Refining an antibody Fv against an ArsR/SmtB family transcription factor

The target was an ArsR/SmtB family transcription factor from Micrococcales, possibly a single domain of the full protein. The site spanned a helical patch (Glu25, Glu26, Ala28, Ala29 and Arg40), a loop from Pro31 to Pro33, and strands and loops carrying Val62 through Glu67, Leu72, Val74 and Arg76.

Target sequence: MSTEVTARTSVLRALADPVRARVVEELAAGPQPAGELARRVGVSAPTMSKHLRTLLAAGLVVDARGEGDARLRVFRLDGGPVEEVRTWLDRVQAGWDEQLAAYRRHVELRTTTGADG

Starting Fv: VH: EVQLQESGPSLVKPSQTLSLTCSVTGVSITRYVSNWIRKFPGNKFEYMGYISPFGSTYYNPSLKSRISFTRDTSKNQFYLKLNSVTTEDTATYYCAISKLAIWGAGTTVTVSS VL: DVVMTQSPVSLPVSLGDQASISCRSSQSLLDSKGKTYLHWFLQKPGQSPKLLIYKASTLLSGVPDRFSGSGSGTDFTFKISRVEAEDLGVYFCFQSFLQPHTFGGGTKLEIK

The two are predicted to dock like this:
């Protein structure tokens, strides 16, 4: 299995969990501290820490740190893995859209050239 | 062409609720973070918060739960309510999207008896 | 809150001069992958703010190349290589690293 397919599968698996999906949605608006994420998503700090480790391992988030307090962990989305999944889905959808357009043209030609009962 | 336009009262009395609307054309508000920002007299900006593409909200703690955002995706509008206003809430209010690349024209609100 | 400090408050120039504006943040705006969450706006009289520079150094489409931005961490500089009349107004730095997002106090670019 190629490295690209394995990386993409890890990203999709990480997003399949409702808590991690919610974290990704919250981070879509910008970086947030881990404690704030736990509060906003409504889970305990240890539970959030476990989910953030999974997101880190999948490359979906980056552990960003401020210059001041090194114990303050701030997280943000990594745009690269998200863009790769988006691009992959776009390619899948474009093929589907072309197949639907071709099907619609085929159905429309039969309907306009032959009357159905 | 993407356009934002703020609307609402230009004068509000102290202790009342300020309600503003941002009307968006050209893109769907479900695809962008929708922001409210205000500028006080004297060139001081305050980021008020956001409503995300998913409907999640963030409010600047300086507003002490006086503020709420909602939206109507069918009208492509998002809204600001600011409760219990004082003269210190006198400002020009802006809505913005696209990581603050696109702003409305702004609406000046005066809080006065 | 991250405090954003701009200097100078007022910058008188002659047309054609180079202009330089400083912005300092109370906390680092640099993430572990090298992204910098510092942006520059211009607000002309009677207009809404216009984003000029994104993530410290990236010019938005349509922004003249006489504008530039540099810096990382806590110290940032905005420069105009040759000031034109259309550049006059108030410049603001803005950080989007930590909530609440915060603006600098502004630098008014004006004619001597």
């Amino acid at each position: 299995m190629s490295t690209e397919v394995t990386a993409r599968t890890s990203v999709l698996r990480a997003l399949a969990d409702p808590v991690r999906a919610r974290v990704v949605e919250e981070l879509a608006a910008g970086p947030q501290p881990a404690g704030e994420l736990a509060r906003r998503v409504g889970v305990s700090a240890p539970t959030m820490s476990k989910h953030l480790r999974t997101l880190l391992a999948a490359g979906l988030v980056v552990d960003a740190r401020g210059e001041g307090d090194a114990r303050l962990r701030v997280f943000r989305l990594d745009g690269g893995p998200v863009e790769e999944v988006r691009t992959w889905l776009d390619r899948v959808q474009a093929g589907w859209d072309e197949q639907l357009a071709a099907y619609r043209r085929h159905v429309e030609l039969r309907t306009t050239t032959g009357a159905d009962g | 062409e993407v356009q934002l336009q703020e609307s609402g009262p230009s004068l509000v009395k102290p202790s009342q609720t300020l309600s503003l609307t941002c009307s968006v054309t050209g893109v769907s508000i479900t695809r962008y973070v929708s922001n409210w920002i205000r500028k006080f007299p004297g060139n001081k900006f305050e980021y008020m918060g956001y409503i995300s593409p998913f409907g999640s909200t963030y409010y600047n703690p300086s507003l002490k739960s006086r503020i709420s955002f909602t939206r109507d995706t069918s009208k492509n509008q998002f809204y600001l309510k600011l409760n219990s206003v004082t003269t210190e809430d006198t400002a020009t209010y802006y809505c913005a999207i696209s990581k603050l690349a696109i702003w409305g024209a702004g609406t000046t609100v005066t809080v006065s008896s | 809150d991250v405090v954003m400090t701009q200097s100078p408050v007022s910058l008188p120039v002659s047309l054609g001069d180079q202009a330089s504006i400083s912005c300092r943040s109370s906390q680092s705006l640099l993430d572990s992958k090298g992204k910098t969450y510092l942006h520059w706006f211009l607000q002309k009289p009677g207009q809404s703010p216009k984003l000029l520079i994104y993530k410290a150094s990236t010019l938005l489409s349509g922004v003249p190349d006489r504008f530039s931005g540099s810096g990382s961490g806590t110290d940032f500089t905005f420069k105009i290589s040759r000031v034109e009349a259309e550049d006059l107004g108030v410049y603001f730095c803005f950080q989007s690293f930590l909530q609440p997002h915060t603006f600098g106090g502004g630098t008014k670019l004006e004619i001597k």

All structures and outcomes here come from computed models of the interface, and no affinity was measured. The prefixes H: and L: mark the antibody's heavy and light chains, each numbered sequentially, and residues without a prefix belong to the target. Each round was built on and compared with the current lead, initially the starting Fv.

Round 1. H:Tyr50→Gln and H:Tyr58→Thr replaced two aromatic residues in CDR-H2. H:Tyr50 had packed against Ala29, while H:Tyr58 only grazed Arg40. The pair was predicted to be strongly deleterious, and the variant could not be placed reliably on the target. Losing the ring against Ala29 may have mattered, but the two effects could not be separated.

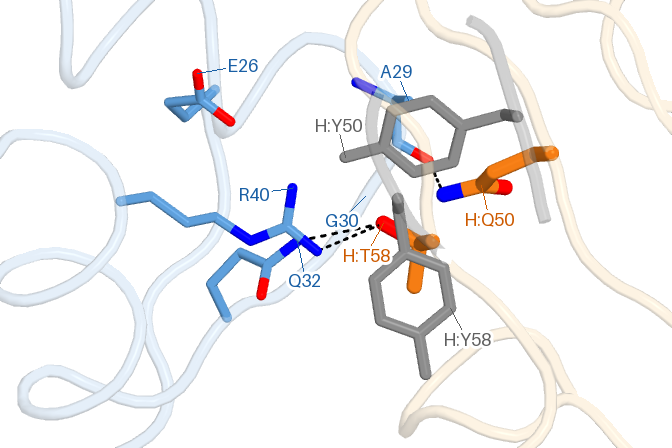
H:Tyr50→Gln and H:Tyr58→Thr near Glu26, Ala29, Gln32 and Arg40, with old side chains in gray, new ones in orange and target residues in blue. The close-ups each come from a single predicted structure, whose polar contacts are dashed; the text goes by what most predictions agree on, which may be fewer bonds.

Round 2. L:Asp31→Gly removed a CDR-L1 side chain that lay against Ala64 and formed a salt bridge with Arg76. Predicted affinity fell sharply, and no dependable binding mode emerged. Glycine offers no charge to pair with arginine and also loosens the backbone, either of which could have unsettled this loop.

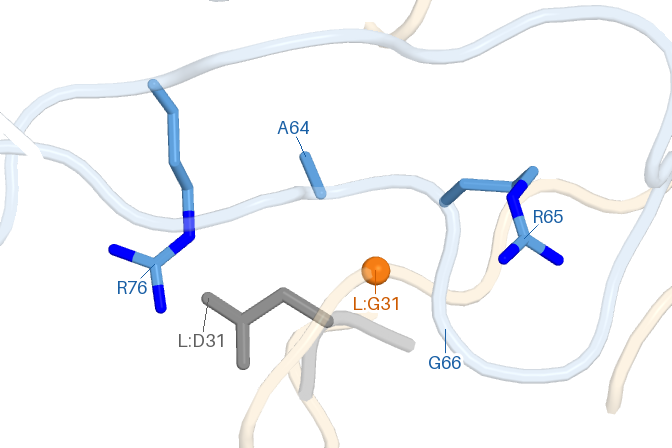
L:Asp31→Gly with Ala64, Arg65, Gly66 and Arg76.

Round 3. H:Tyr50→Phe kept the ring that rested on Ala29 and removed only its hydroxyl. This was expected to hurt badly, and the Fv's position became uncertain. Packing on alanine does not explain such a loss. The hydroxyl may have served the polar surroundings or the antibody's own structure.

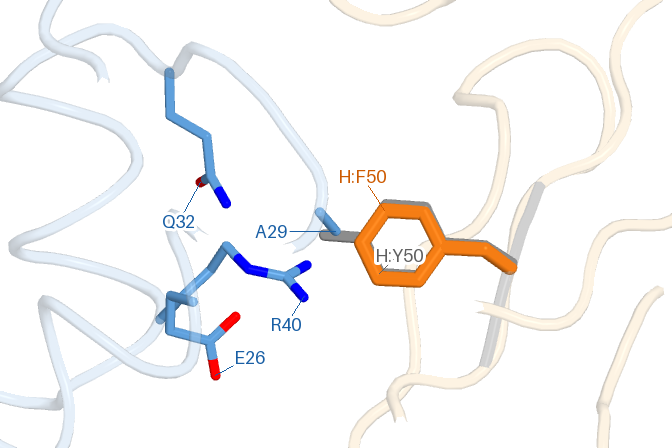
H:Tyr50→Phe superimposed on the earlier pose, with Glu26, Ala29, Gln32 and Arg40.

Round 4. H:Phe54→Pro changed the CDR-H2 residue that packed against Glu25. The modelled interface deteriorated severely, leaving no credible pose. A phenyl ring can cover the aliphatic part of a glutamate, whereas proline has little reach and may also have distorted the loop.

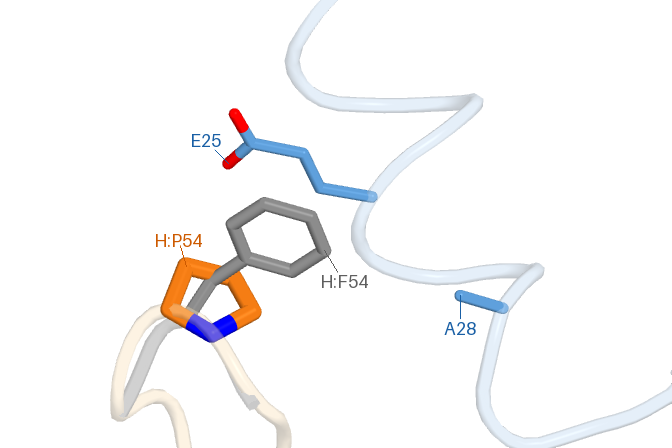
H:Phe54→Pro superimposed on the earlier pose, beside Glu25 and Ala28.

Round 5. H:Phe54→Met was combined with L:Phe97→Tyr in CDR-L3. The heavy-chain ring had contacted Glu25, and the light-chain ring Pro31 and Ala64. Together they were predicted to impair binding greatly, and the complex could not be modelled with confidence. Flexible methionine may be a poor stand-in for a flat ring, though this round alone could not assign the loss.

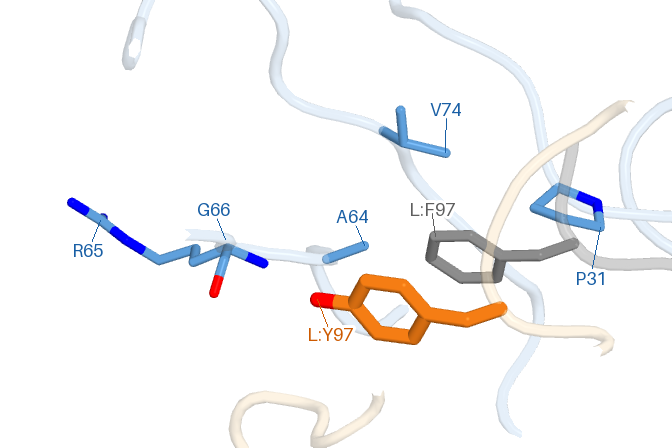
L:Phe97→Tyr with Pro31, Ala64, Arg65, Gly66 and Val74.

Round 6. H:Phe54→Tyr added a hydroxyl to the ring lying on Glu25. Predicted affinity fell, though less steeply than with proline, and the pose was again unreliable. Keeping the ring may have softened the loss, while the hydroxyl perhaps crowded the site or was costly to bury.

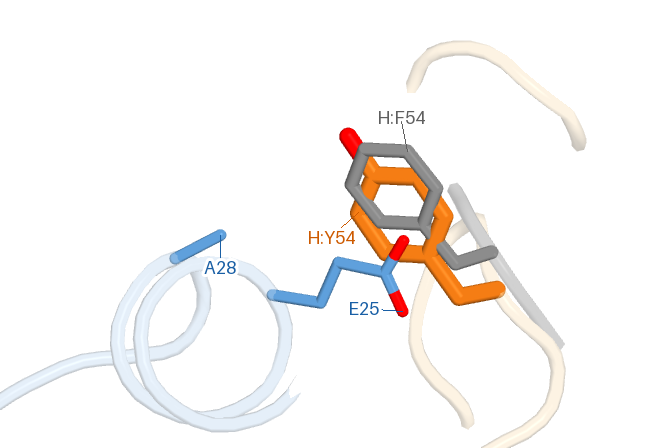
H:Phe54→Tyr beside Glu25 and Ala28.

Round 7. H:Phe54→Asn came with L:Tyr37→Leu. Besides the ring on Glu25, this replaced a CDR-L1 tyrosine that packed on Pro31 and Arg76 and hydrogen-bonded to the latter. The combination was expected to hurt severely, and no convincing complex resulted. Both substitutions removed aromatic surface, and leucine cannot hydrogen-bond through its side chain, so either could have been responsible.

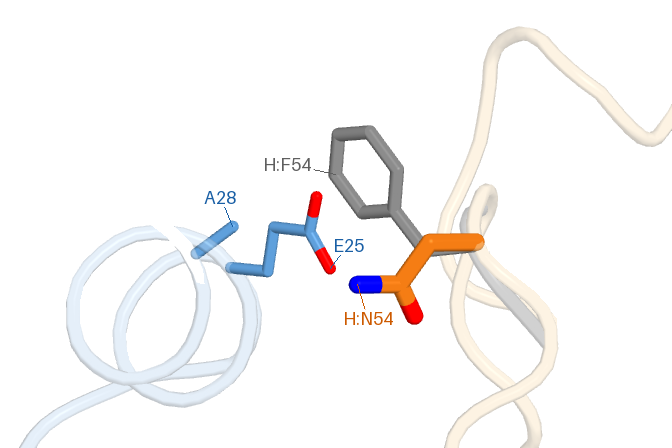
H:Phe54→Asn superimposed on the earlier pose, beside Glu25 and Ala28.

Round 8. L:Ser32→Asn enlarged a CDR-L1 residue that hydrogen-bonded to the backbone of Asp63. The substitution was predicted to be neutral and was not kept. Asparagine preserved that bond and added packing on Asp63 and Ala64. The position apparently had room for more than serine, although these extra contacts brought no clear gain.

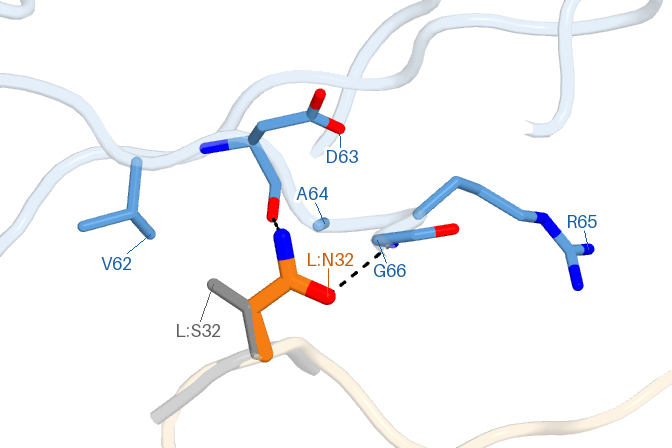
L:Ser32→Asn alongside the target segment from Val62 to Gly66.

Round 9. L:Lys35→Ile altered a CDR-L1 residue that made only glancing contact with Arg76. This was predicted to be beneficial, and the variant became the current lead. Isoleucine touched Arg76 just as lightly, so the contacts did not explain the gain. Removing a positive charge near the arginine may have eased repulsion.

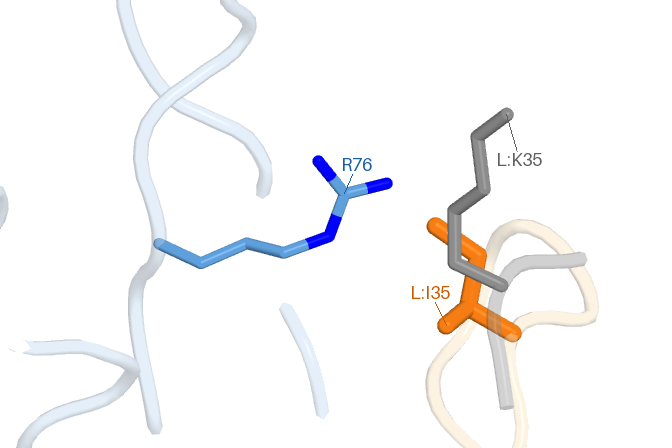
L:Lys35→Ile near Arg76.

Round 10. H:Tyr50→His put a smaller, more polar ring in place of the one against Ala29. Predicted affinity dropped steeply, and the binding mode was left unresolved. With phenylalanine also disfavored, the position seemed to need tyrosine's particular combination of ring size and a distal polar group.

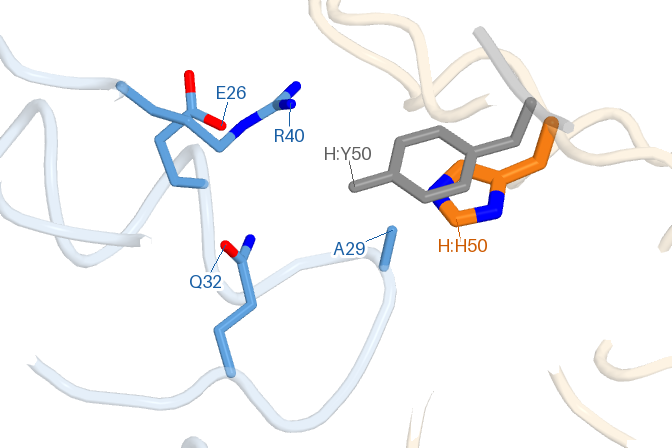
H:Tyr50→His with Glu26, Ala29, Gln32 and Arg40.

Round 11. L:Ser32→Leu was paired with L:Phe97→Tyr. In the current lead, the serine bonded to the Asp63 backbone and the phenylalanine packed on Pro31, Ala64, Arg65 and Val74. The modelled interface improved, and both substitutions were carried forward. L:Leu32 packed on Arg65 and Glu67 and made a main-chain hydrogen bond with Arg65, while L:Tyr97 stayed against Val74 and bonded to the backbone of Ala64 and Gly66. Nearby, L:Leu30 gained a main-chain bond with Glu67 and L:Leu98 packed on Pro33 and Leu72, although L:Lys33 lost its contact with Val62. Fuller pairing with the target loop's backbone probably helped, but neither substitution could take the credit alone. The result also suggested that H:Phe54→Met had been the liability in round 5.

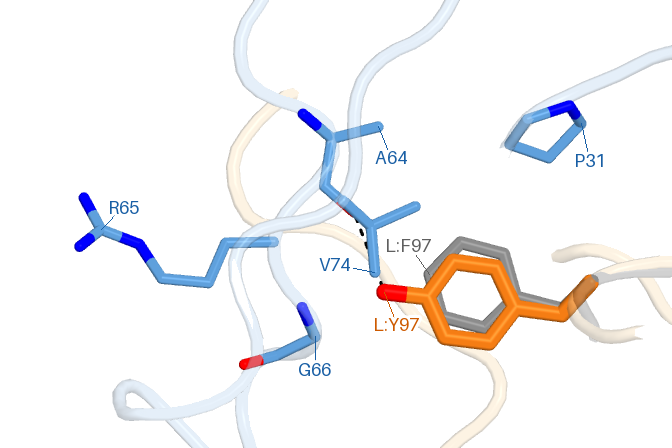
L:Phe97→Tyr with Pro31, Ala64, Arg65, Gly66 and Val74, the previous binder superimposed on the new pose.

Round 12. H:Arg31→Phe accompanied H:Phe54→Ser. The CDR-H1 arginine had no persistent contact with the target, and the phenylalanine still rested on Glu25. The pair was predicted to impair binding severely, with no trustworthy placement of the Fv. Loss of the ring at H:54 was the likelier cause given earlier rounds, but H:Arg31→Phe was never tested alone.

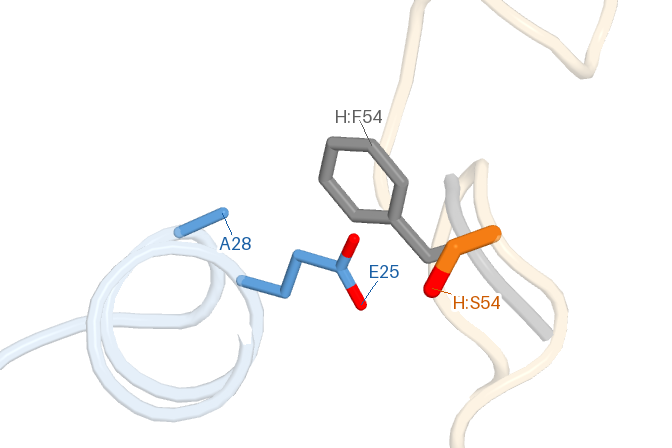
H:Phe54→Ser superimposed on the earlier pose, beside Glu25 and Ala28.

Round 13. H:Tyr58→Gln replaced the tyrosine that brushed Arg40. The substitution was expected to hurt and was set aside. Yet glutamine hydrogen-bonded to Glu36 and packed on Arg40, and H:Tyr50 gained a bond to Gln32, while L:Leu98 lost its packing on Pro33. These contacts gave no clear explanation. Exposed hydrogen bonds compete with water and may not have made up for the lost ring and packing.

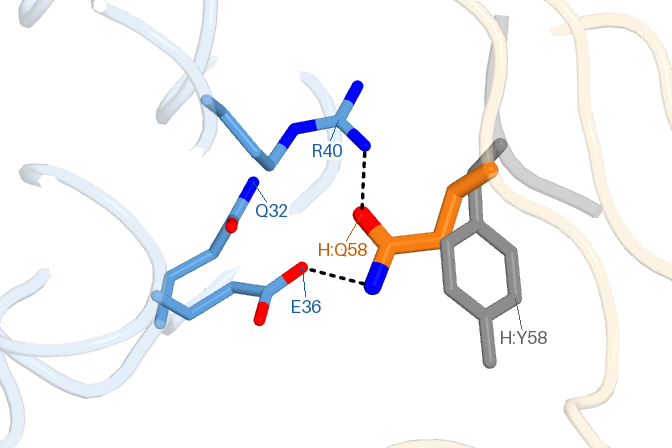
H:Tyr58→Gln with Gln32, Glu36 and Arg40.

Round 14. H:Tyr50→His was tried with L:Asp31→Tyr, changing both the ring on Ala29 and the aspartate that touched Ala64 and paired with Arg76. The modelled interface deteriorated drastically, and no reliable pose was found. The histidine had already been strongly deleterious in round 10, so the effect of the new tyrosine was unclear, although it necessarily gave up the salt bridge.

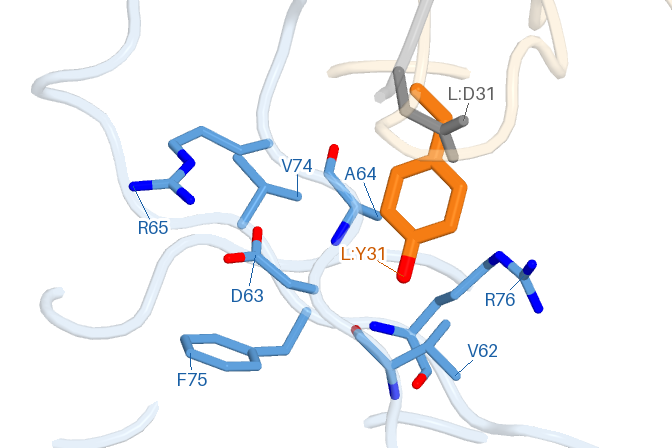
L:Asp31→Tyr superimposed on the earlier pose, with Val62 to Arg65 and Val74 to Arg76.

Round 15. L:Lys33→Gln changed a CDR-L1 lysine that had started out on Val62 and salt-bridged to Asp78, but by now only skimmed Asp63 and Arg76. Predicted affinity rose, making this variant the current lead. Glutamine restored packing on Val62 and hydrogen-bonded to the Asp63 backbone. A neutral amide probably suited this strand better than a loosely engaged positive charge near Arg76.

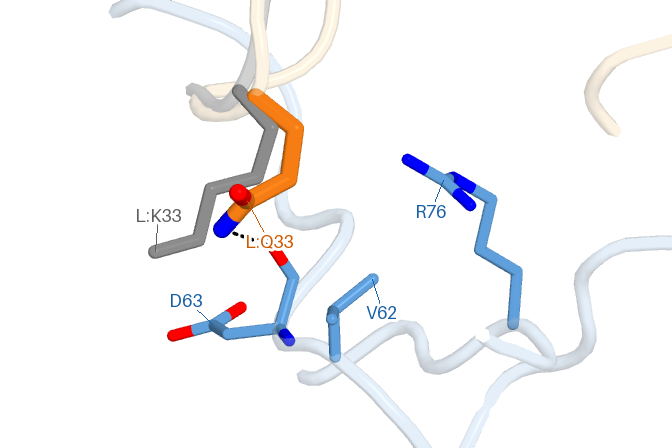
L:Lys33→Gln with Val62, Asp63 and Arg76.

Round 16. L:Ser28→Lys was combined with L:Tyr97→His. The CDR-L1 serine lay in slight contact with Glu67, and the tyrosine packed on Val74 and bonded to the backbone of Ala64 and Gly66. This pair was predicted to be highly deleterious, and the complex was too uncertain to interpret. Histidine may have been too short to make the tyrosine's bonds, though the lysine could also have contributed.

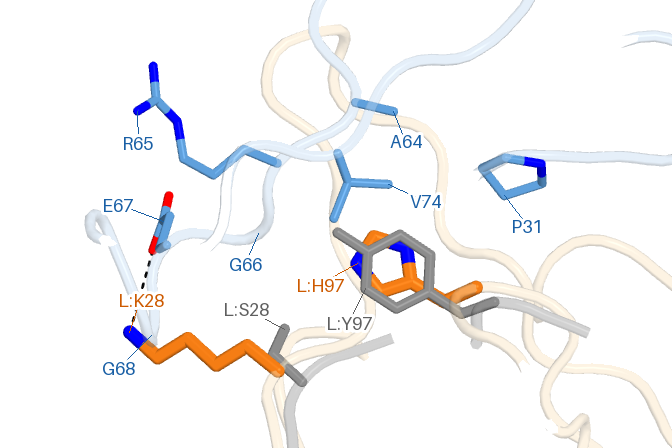
L:Tyr97→His and L:Ser28→Lys with Pro31, Ala64 to Gly68, and Val74.

The best design was the lead from round 15, carrying L:Ser32→Leu, L:Lys33→Gln, L:Lys35→Ile and L:Phe97→Tyr with an unchanged heavy chain. It was predicted to bind far better than the starting Fv, although confidence in its modelled interface was only moderate.

Final Fv: VH: EVQLQESGPSLVKPSQTLSLTCSVTGVSITRYVSNWIRKFPGNKFEYMGYISPFGSTYYNPSLKSRISFTRDTSKNQFYLKLNSVTTEDTATYYCAISKLAIWGAGTTVTVSS VL: DVVMTQSPVSLPVSLGDQASISCRSSQSLLDLQGITYLHWFLQKPGQSPKLLIYKASTLLSGVPDRFSGSGSGTDFTFKISRVEAEDLGVYFCFQSYLQPHTFGGGTKLEIK

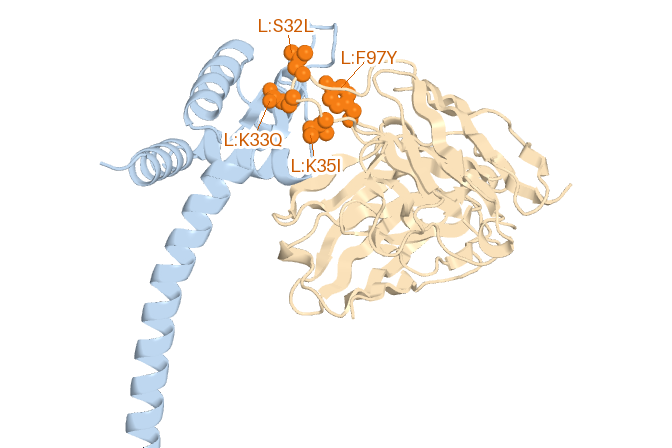
The whole final complex, with the target in pale blue, the binder in pale orange and side chains that differ from the start as orange spheres.

On the helical side of the site, the predictions favored keeping H:Tyr50 against Ala29 and H:Phe54 against Glu25, where even swapping tyrosine and phenylalanine was deleterious. They also preferred tyrosine to glutamine at H:58. H:Val33 on Ala29, and the hydrogen bonds from H:Ser56 to Glu26 and Arg40 and from the H:Thr57 backbone to Arg40, persisted but were never tested.

On the strand and loop side, they favored an acidic L:Asp31 facing Arg76, with uncharged neighbors: an amide at L:33 to reach Val62 and the Asp63 backbone, and isoleucine at L:35. Leucine at L:32 and tyrosine at L:97 were favored as a pair, in a pose where they and L:Leu30 hydrogen-bonded to the backbone from Ala64 to Glu67. L:Tyr37 on Pro31 and L:Leu98 on Pro33 and Leu72 supplied further packing. The models argued against altering the CDR-H2 rings, giving up the salt bridge, leaving lysines loosely placed near Arg76, or assuming that an added hydrogen bond would raise affinity by itself.